Engineer: The target is a cytoplasmic protein: MKDYMENVLPLGSVVRVNFDEKVEYVITTRGVLLDDETFYDYGGVLHPVGLTAESYKLFNHSDIVEVKFEGYKNKIETQFAAKFKVWRNEFVEKVIEKNKEEKEEQLVEG

The starting nanobody, numbered sequentially, is: QVQLVESGGGLVQPGGSLRLSCAASGFNFAFGVVGWYRQAPGKQRELVARFSSAVPNKYADSVKGRFTISGDNAKNTVYLQMNSLKPEDTAVYYCNAKKIVFFGDTEPYSYWGQGTQVTVSS

The predicted pose of the binder on its target:
Amino acid sequence: MKDYMENVLPLGSVVRVNFDEKVEYVITTRGVLLDDETFYDYGGVLHPVGLTAESYKLFNHSDIVEVKFEGYKNKIETQFAAKFKVWRNEFVEKVIEKNKEEKEEQLVEG
Amino acid sequence: QVQLVESGGGLVQPGGSLRLSCAASGFNFAFGVVGWYRQAPGKQRELVARFSSAVPNKYADSVKGRFTISGDNAKNTVYLQMNSLKPEDTAVYYCNAKKIVFFGDTEPYSYWGQGTQVTVSS
């Protein structure tokens, strides 16, 4: 659902994800890019281990199958969530526009 | 200061294997995205494989099933195992490292190695 991004989870939320259903992740990061086309809503670490090279995973809201605990919310978090939505929408628009340009370039080359 | 050193290239017959290494200093692969790229004479540089410990590996269609990318965090090194090599795999192979970009950053920083030649010919 498109509306799921209006409810971005706060830092410290504990979730279970579809790719590793036996464990829980603590959300430590929101908004992660691997490159100019690859976006993830969250970064999280394995509960109770915390941050290690192997415990840090990237995933999207759609990968979450259960929210075990919703993290701390205050006015600053509400303001962040609003900015995050704007930033994410701008990124999506950039990716759509880039894909149109690459498709046009391939047609010219072919 | 970031340094990427590629090794493992060489001359090999069709059907052979090579293992490329990319060792880093000044860059922590645990929070980076490492890619192997290749460039044949007269062609554009293309992505071959991408590794990040946080997500599944990605491969170019032309190498799926033949190449495997992997990382060793203890050695801060990423490997490209290349099996069933074909003449069309002949290229200079470059290691690329990018910092994962977080919300609020303007652009990723990208670092390149100097490349290692792979030649597949009978």

Analyst: All structures and binding outcomes here are computed estimates, and none has been measured.

Engineer: The first variant carries I100L and F103E in CDR3. I100 touches the target's V32 and L34, while F103 meets its F80, K83, F84 and W87 and hydrogen-bonds with G31, backbone to backbone. How does predicted affinity compare with the starting template?

Analyst: It is lower, with no reliable pose. Glutamate probably suits that aromatic patch poorly, though either replacement could contribute.

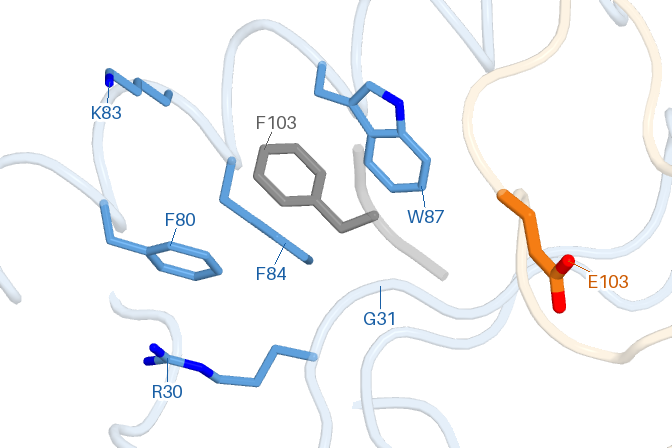
F103E overlaid on the earlier pose near target F80, F84 and W87, with the old side chain gray, the new orange and target residues blue. In every panel, a dashed line is a polar contact in that particular model; a bond that most other predictions lack is treated as absent in the text.

Engineer: Tighter or looser after A30S and A54Y? A30 in CDR1 touches target A53. A54 in CDR2 lies against target Y56, K57 and L58, pairing backbones with L58.

Analyst: Looser, by prediction, and the placement is uncertain. Tyrosine may be too bulky where the backbones meet.

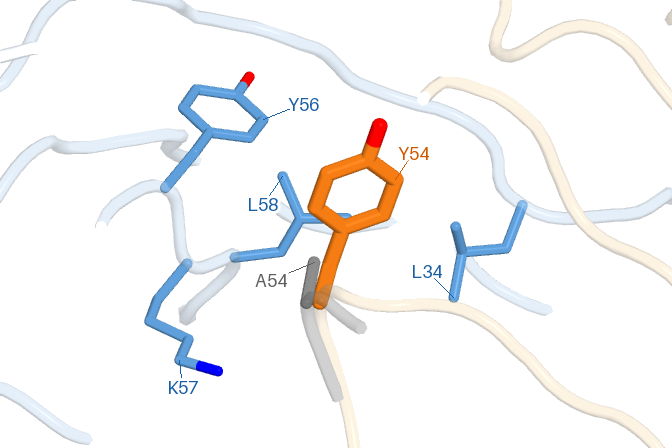
A54Y beside target Y56, K57 and L58.

Engineer: Is A54P with K98L likely to be harmful? A54 has that backbone pairing, and K98 in CDR3 grazes target L34 and D35.

Analyst: Yes, likely harmful, and no convincing pose emerges. Proline lacks an amide hydrogen, which could break the pairing.

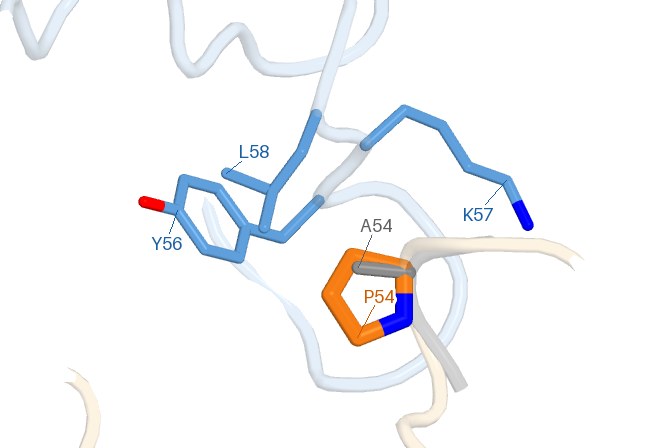
A54P beside target Y56, K57 and L58.

Engineer: Suppose A30T and I100M come in, where alanine touches target A53 and isoleucine touches V32 and L34. What happens?

Analyst: Predicted binding improves greatly, and this becomes the template. T30 still touches A53, while M100 also reaches target L58. The longer chain may fill the hydrophobic patch better, though the two replacements share the credit.

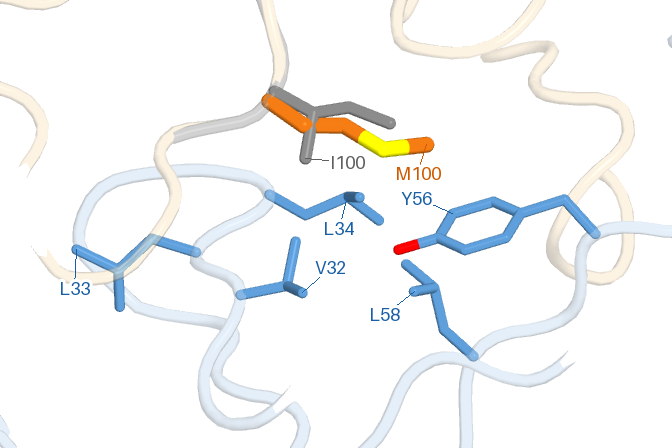
I100M among target V32, L34 and L58.

Engineer: Do F102D and F103L impair binding? F102 rests on target T29 and V32. F103 now contacts F80 and W87 and bonds to G31.

Analyst: Yes, severely, in the prediction. D102 only brushes T29 and G31. L103 touches F80, F84 and W87 but lacks the G31 bond. Losing both rings probably leaves nonpolar surface poorly covered.

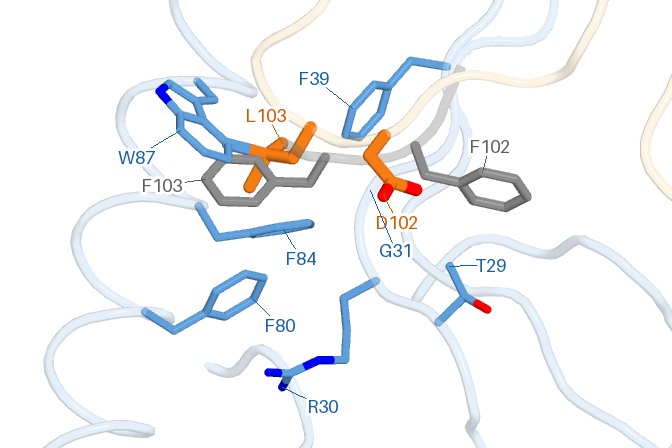
F103L and F102D near target T29, G31, F80 and W87.

Engineer: Do V101P and F102L sacrifice strength? V101 touches target L33 and pairs with its backbone, and F102 covers T29 and V32.

Analyst: Yes, predicted strength falls sharply, with no dependable pose. Proline may disrupt the strand-like pairing, although leucine's effect cannot be separated.

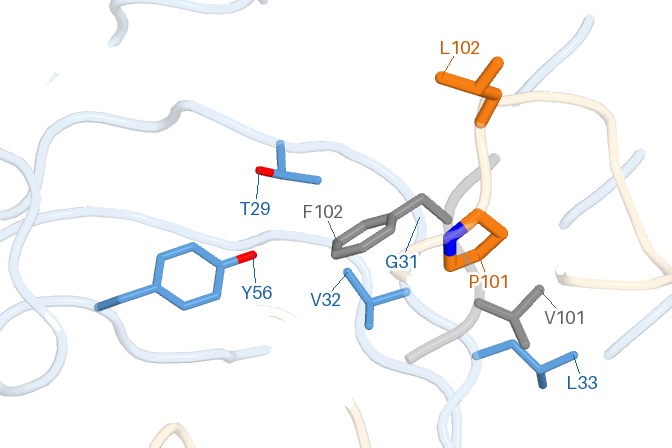
V101P and F102L near target T29, V32 and L33.

Engineer: Imagine F102Y and F103Y, at the rings touching target T29 and V32, and F80 and W87. How does affinity compare?

Analyst: It is predicted to be comparable, so the template stays. Both tyrosines keep that packing. Y102 adds a hydrogen bond to target Y56 and binder R50 picks up target L34, but the G31 bond disappears. Retaining the rings seems sufficient.

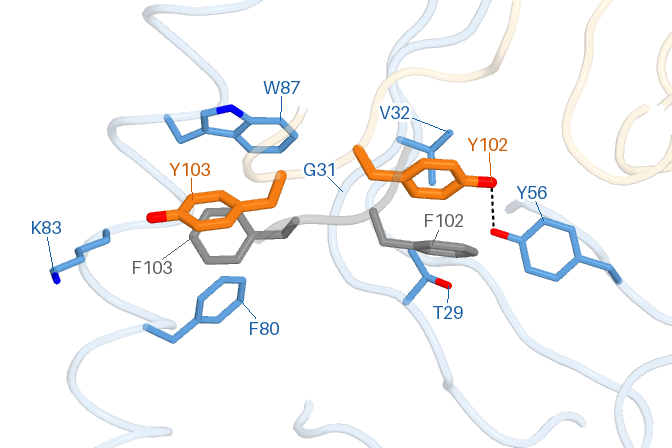
F103Y and F102Y near target V32, Y56, F80 and W87.

Engineer: Tighter or looser with T30S and R50L? T30 touches target A53, and R50 in CDR2 forms a salt bridge with target D35.

Analyst: The prediction is looser. S30 hydrogen-bonds to A53's backbone, but L50 hardly reaches D35. The lost charge pair is a plausible cause.

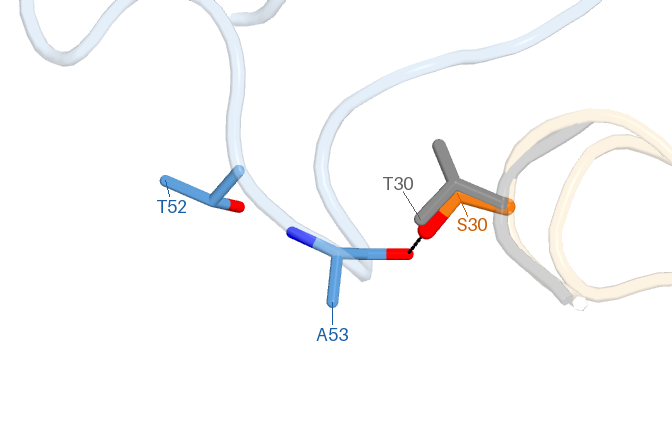
T30S near target T52 and A53, with the old binder overlaid on the new pose.

Engineer: Are V33I and K98P likely to hurt? V33 in CDR1 touches target L34, and K98 now hydrogen-bonds to that residue's backbone.

Analyst: Yes, likely very harmful. I33 still touches L34, but P98 loses contact, the pose moves, and binder F103 loses its G31 bond. Proline may distort the base of CDR3.

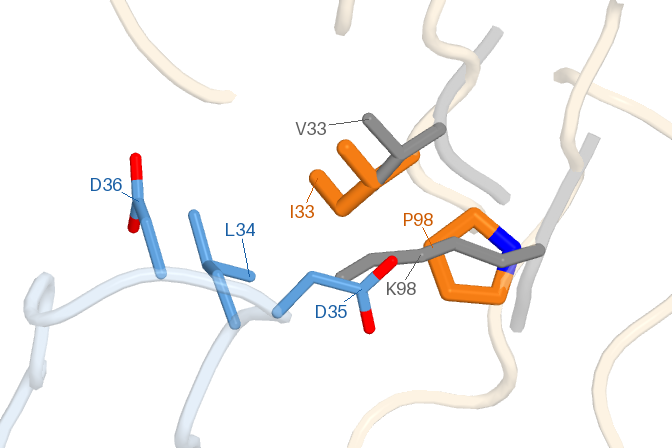
K98P and V33I near target L34 and D35.

Engineer: Suppose T30S comes with F102P, at the contacts with target A53 and with T29 and V32. What follows?

Analyst: Binding would probably weaken greatly. S30 just grazes A53, P102 just grazes G31, and binder V55 loses target L34. Proline presumably cannot cover the surface the ring does.

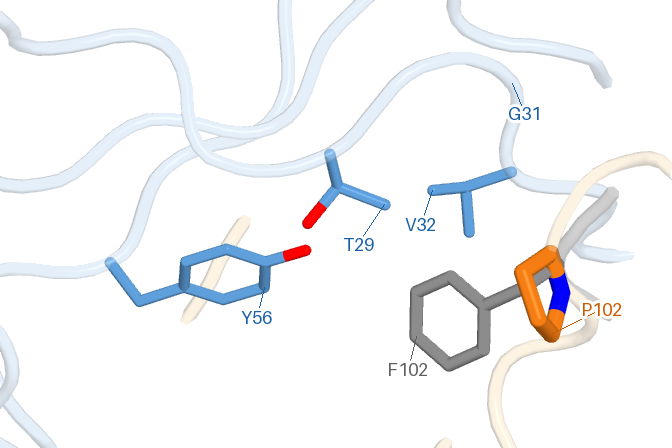
F102P near target T29, G31 and V32.

Engineer: Do A54L and F103L impair binding? The old residues pair with the backbones of target L58 and G31, besides packing nearby.

Analyst: Yes, the predicted loss is large. L54 still touches Y56 and L58, and L103 touches F80 and W87, but both backbone bonds vanish. Hydrophobic contact apparently cannot make up for a poorer fit.

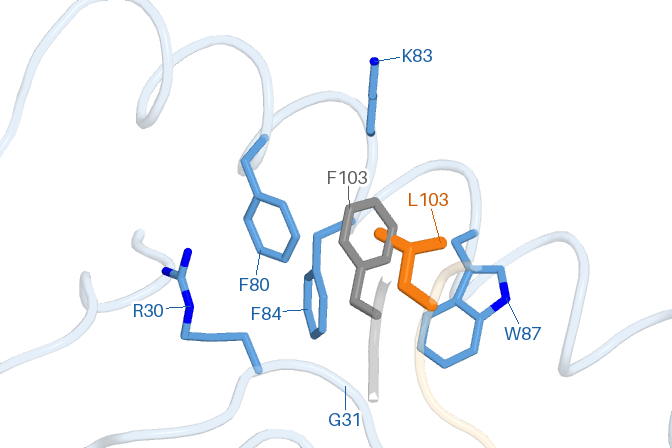
F103L near target G31, F80 and W87.

Engineer: Do S53R and M100V cost strength? The backbone of S53 in CDR2 bonds to target K57, and M100 spans V32, L34 and L58.

Analyst: Yes, a great deal, as modelled. R53 loses the bond and only skims the target, while V100 retains just V32. Valine looks too short, and arginine may sit poorly beside K57's positive charge.

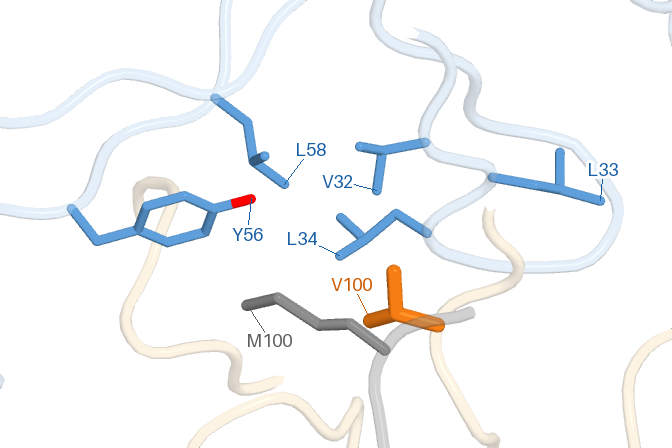
M100V among target V32, L34 and L58.

Engineer: Imagine S53L and M100F instead, replacing the same partners of target K57 and of V32, L34 and L58. How does affinity compare?

Analyst: Predicted affinity is higher, making this the template. L53 keeps the K57 bond and touches target E54. F100 keeps methionine's contacts and adds Y56, suggesting that a ring fills the patch more fully. Binder T30 also gains a bond to A53's backbone, and R50 reaches L34. Neither replacement is tested alone.

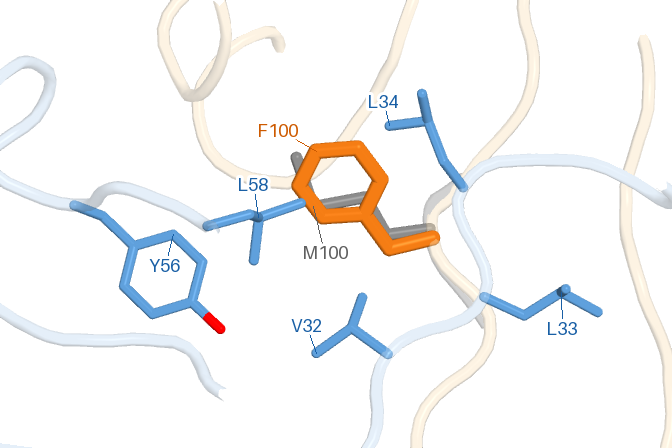
M100F among target V32, L34, Y56 and L58.

Engineer: Tighter or looser after T30W and K58N? T30 touches and bonds to target A53, while the binder's K58 in CDR2 has no lasting contact.

Analyst: Much looser, by prediction. W30 touches A53 without the bond, and N58 stays unengaged. Binder F31, R50 and L53 lose target L51, L34 and E54 respectively, so tryptophan's bulk may displace the loops.

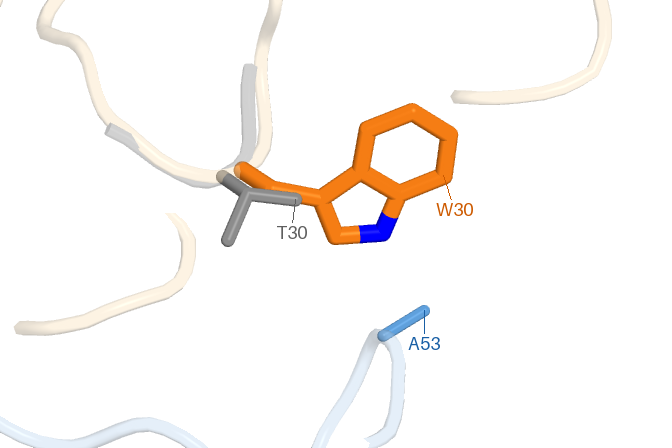
T30W near target A53, with the old binder overlaid on the new pose.

Engineer: Are F100W and F103A likely to be harmful? F100 covers target V32, L34, Y56 and L58. F103 meets F80, K83 and W87 and bonds to G31.

Analyst: Yes, likely very harmful. W100 keeps those partners, and A103 keeps the bond but packs only against W87. Binder T30 loses A53 and L53 loses E54. Removing the ring at 103 may explain it, though tryptophan could also crowd the interface.

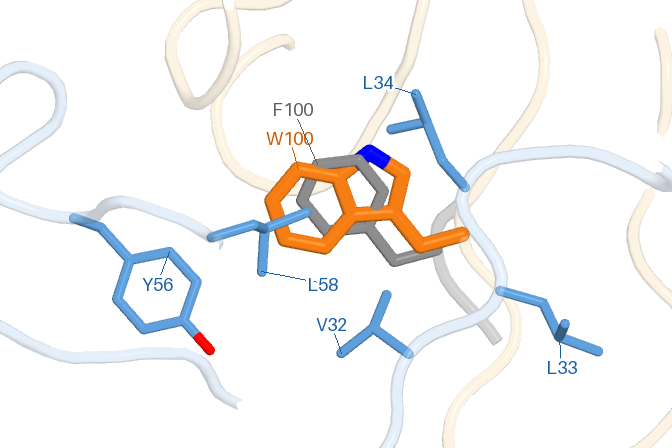
F100W among target V32, L34, Y56 and L58.

Engineer: Suppose K99E and V101R enter CDR3. K99 has no stable contact, and V101 touches and pairs with target L33. What happens?

Analyst: Probably little change in binding, and the template stays. E99 remains unengaged and R101 preserves both L33 interactions, though binder V33 loses L34. The backbone seems to matter most at 101.

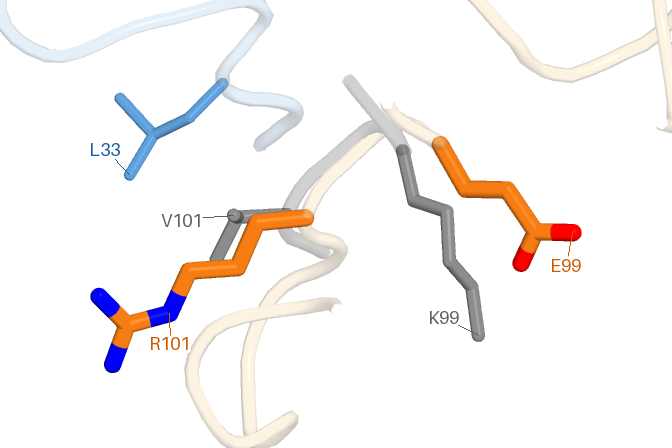
V101R and K99E with target L33.

Engineer: Do K98R and V101R impair binding? K98 now rests against target D35, and V101 pairs with L33.

Analyst: No, predicted binding is about level, so neither is kept. Both sets of contacts survive, and R98 adds a salt bridge to target D36. That gain may be offset because binder E107 approaches the similarly charged D36 and F103 loses K83.

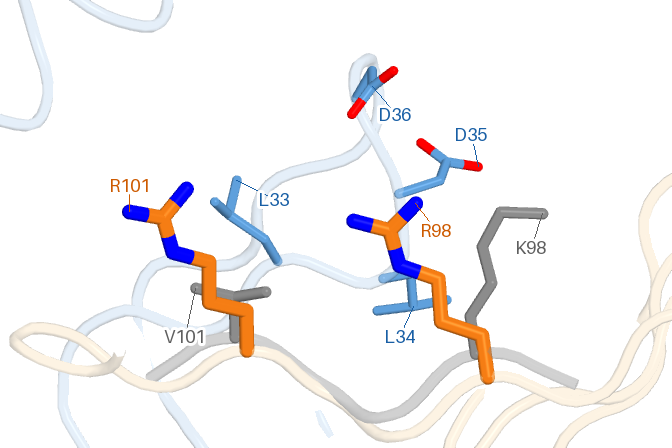
V101R and K98R near target L33, D35 and D36.

Engineer: Do F31D and Y59H sacrifice strength? F31 in CDR1 lies against target L51 and Y56, while Y59 makes no persistent contact.

Analyst: Yes, predicted strength drops steeply. Neither new residue holds the target. Binder T30 loses its A53 bond, R50 loses L34, and F100 loses Y56. Aspartate probably removes a hydrophobic support for neighboring contacts.

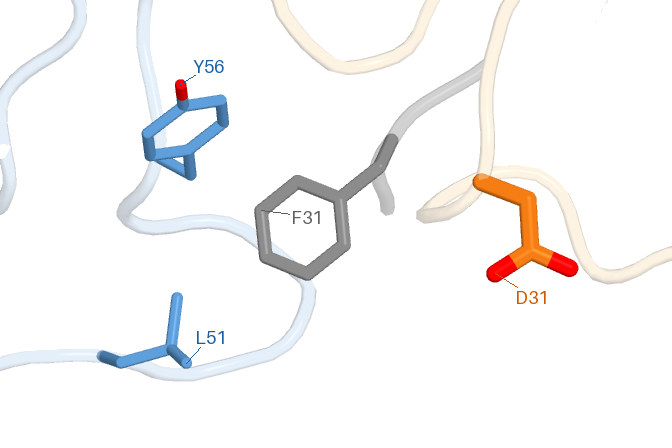
F31D near target L51 and Y56.

Engineer: Which design is best overall?

Analyst: The template carrying A30T, S53L and I100F, predicted to bind far better than the start, with moderate confidence in its interface: QVQLVESGGGLVQPGGSLRLSCAASGFNFTFGVVGWYRQAPGKQRELVARFSLAVPNKYADSVKGRFTISGDNAKNTVYLQMNSLKPEDTAVYYCNAKKFVFFGDTEPYSYWGQGTQVTVSS

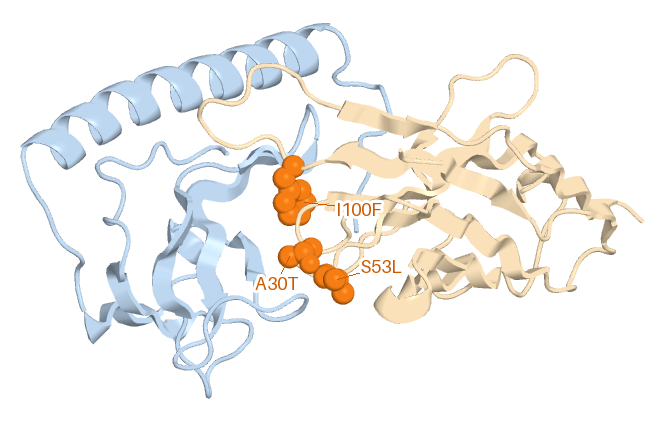
The final complex, with the target pale blue, the binder pale orange and changed side chains as orange spheres.

Engineer: What does this target want from a binder?

Analyst: The predictions favor hydrophobic coverage held in place by backbone pairing. Binder position 100 suits phenylalanine or methionine across target V32, L34 and L58. Aromatic rings are favored at 31 against L51 and Y56, at 102 against T29 and V32, and at 103 against F80 and W87. Small A54 and the more tolerant position 101 pair with the backbones of target L58 and L33. The best design also has threonine at 30, leucine at 53, valines at 33 and 55 against L34, and R50 bridging to D35.

The predictions argue against proline at 54, 98, 101 or 102, acids in place of the rings, bulk at 30 or 54, and shortening 100. Every variant has two replacements, so these individual preferences remain inferences.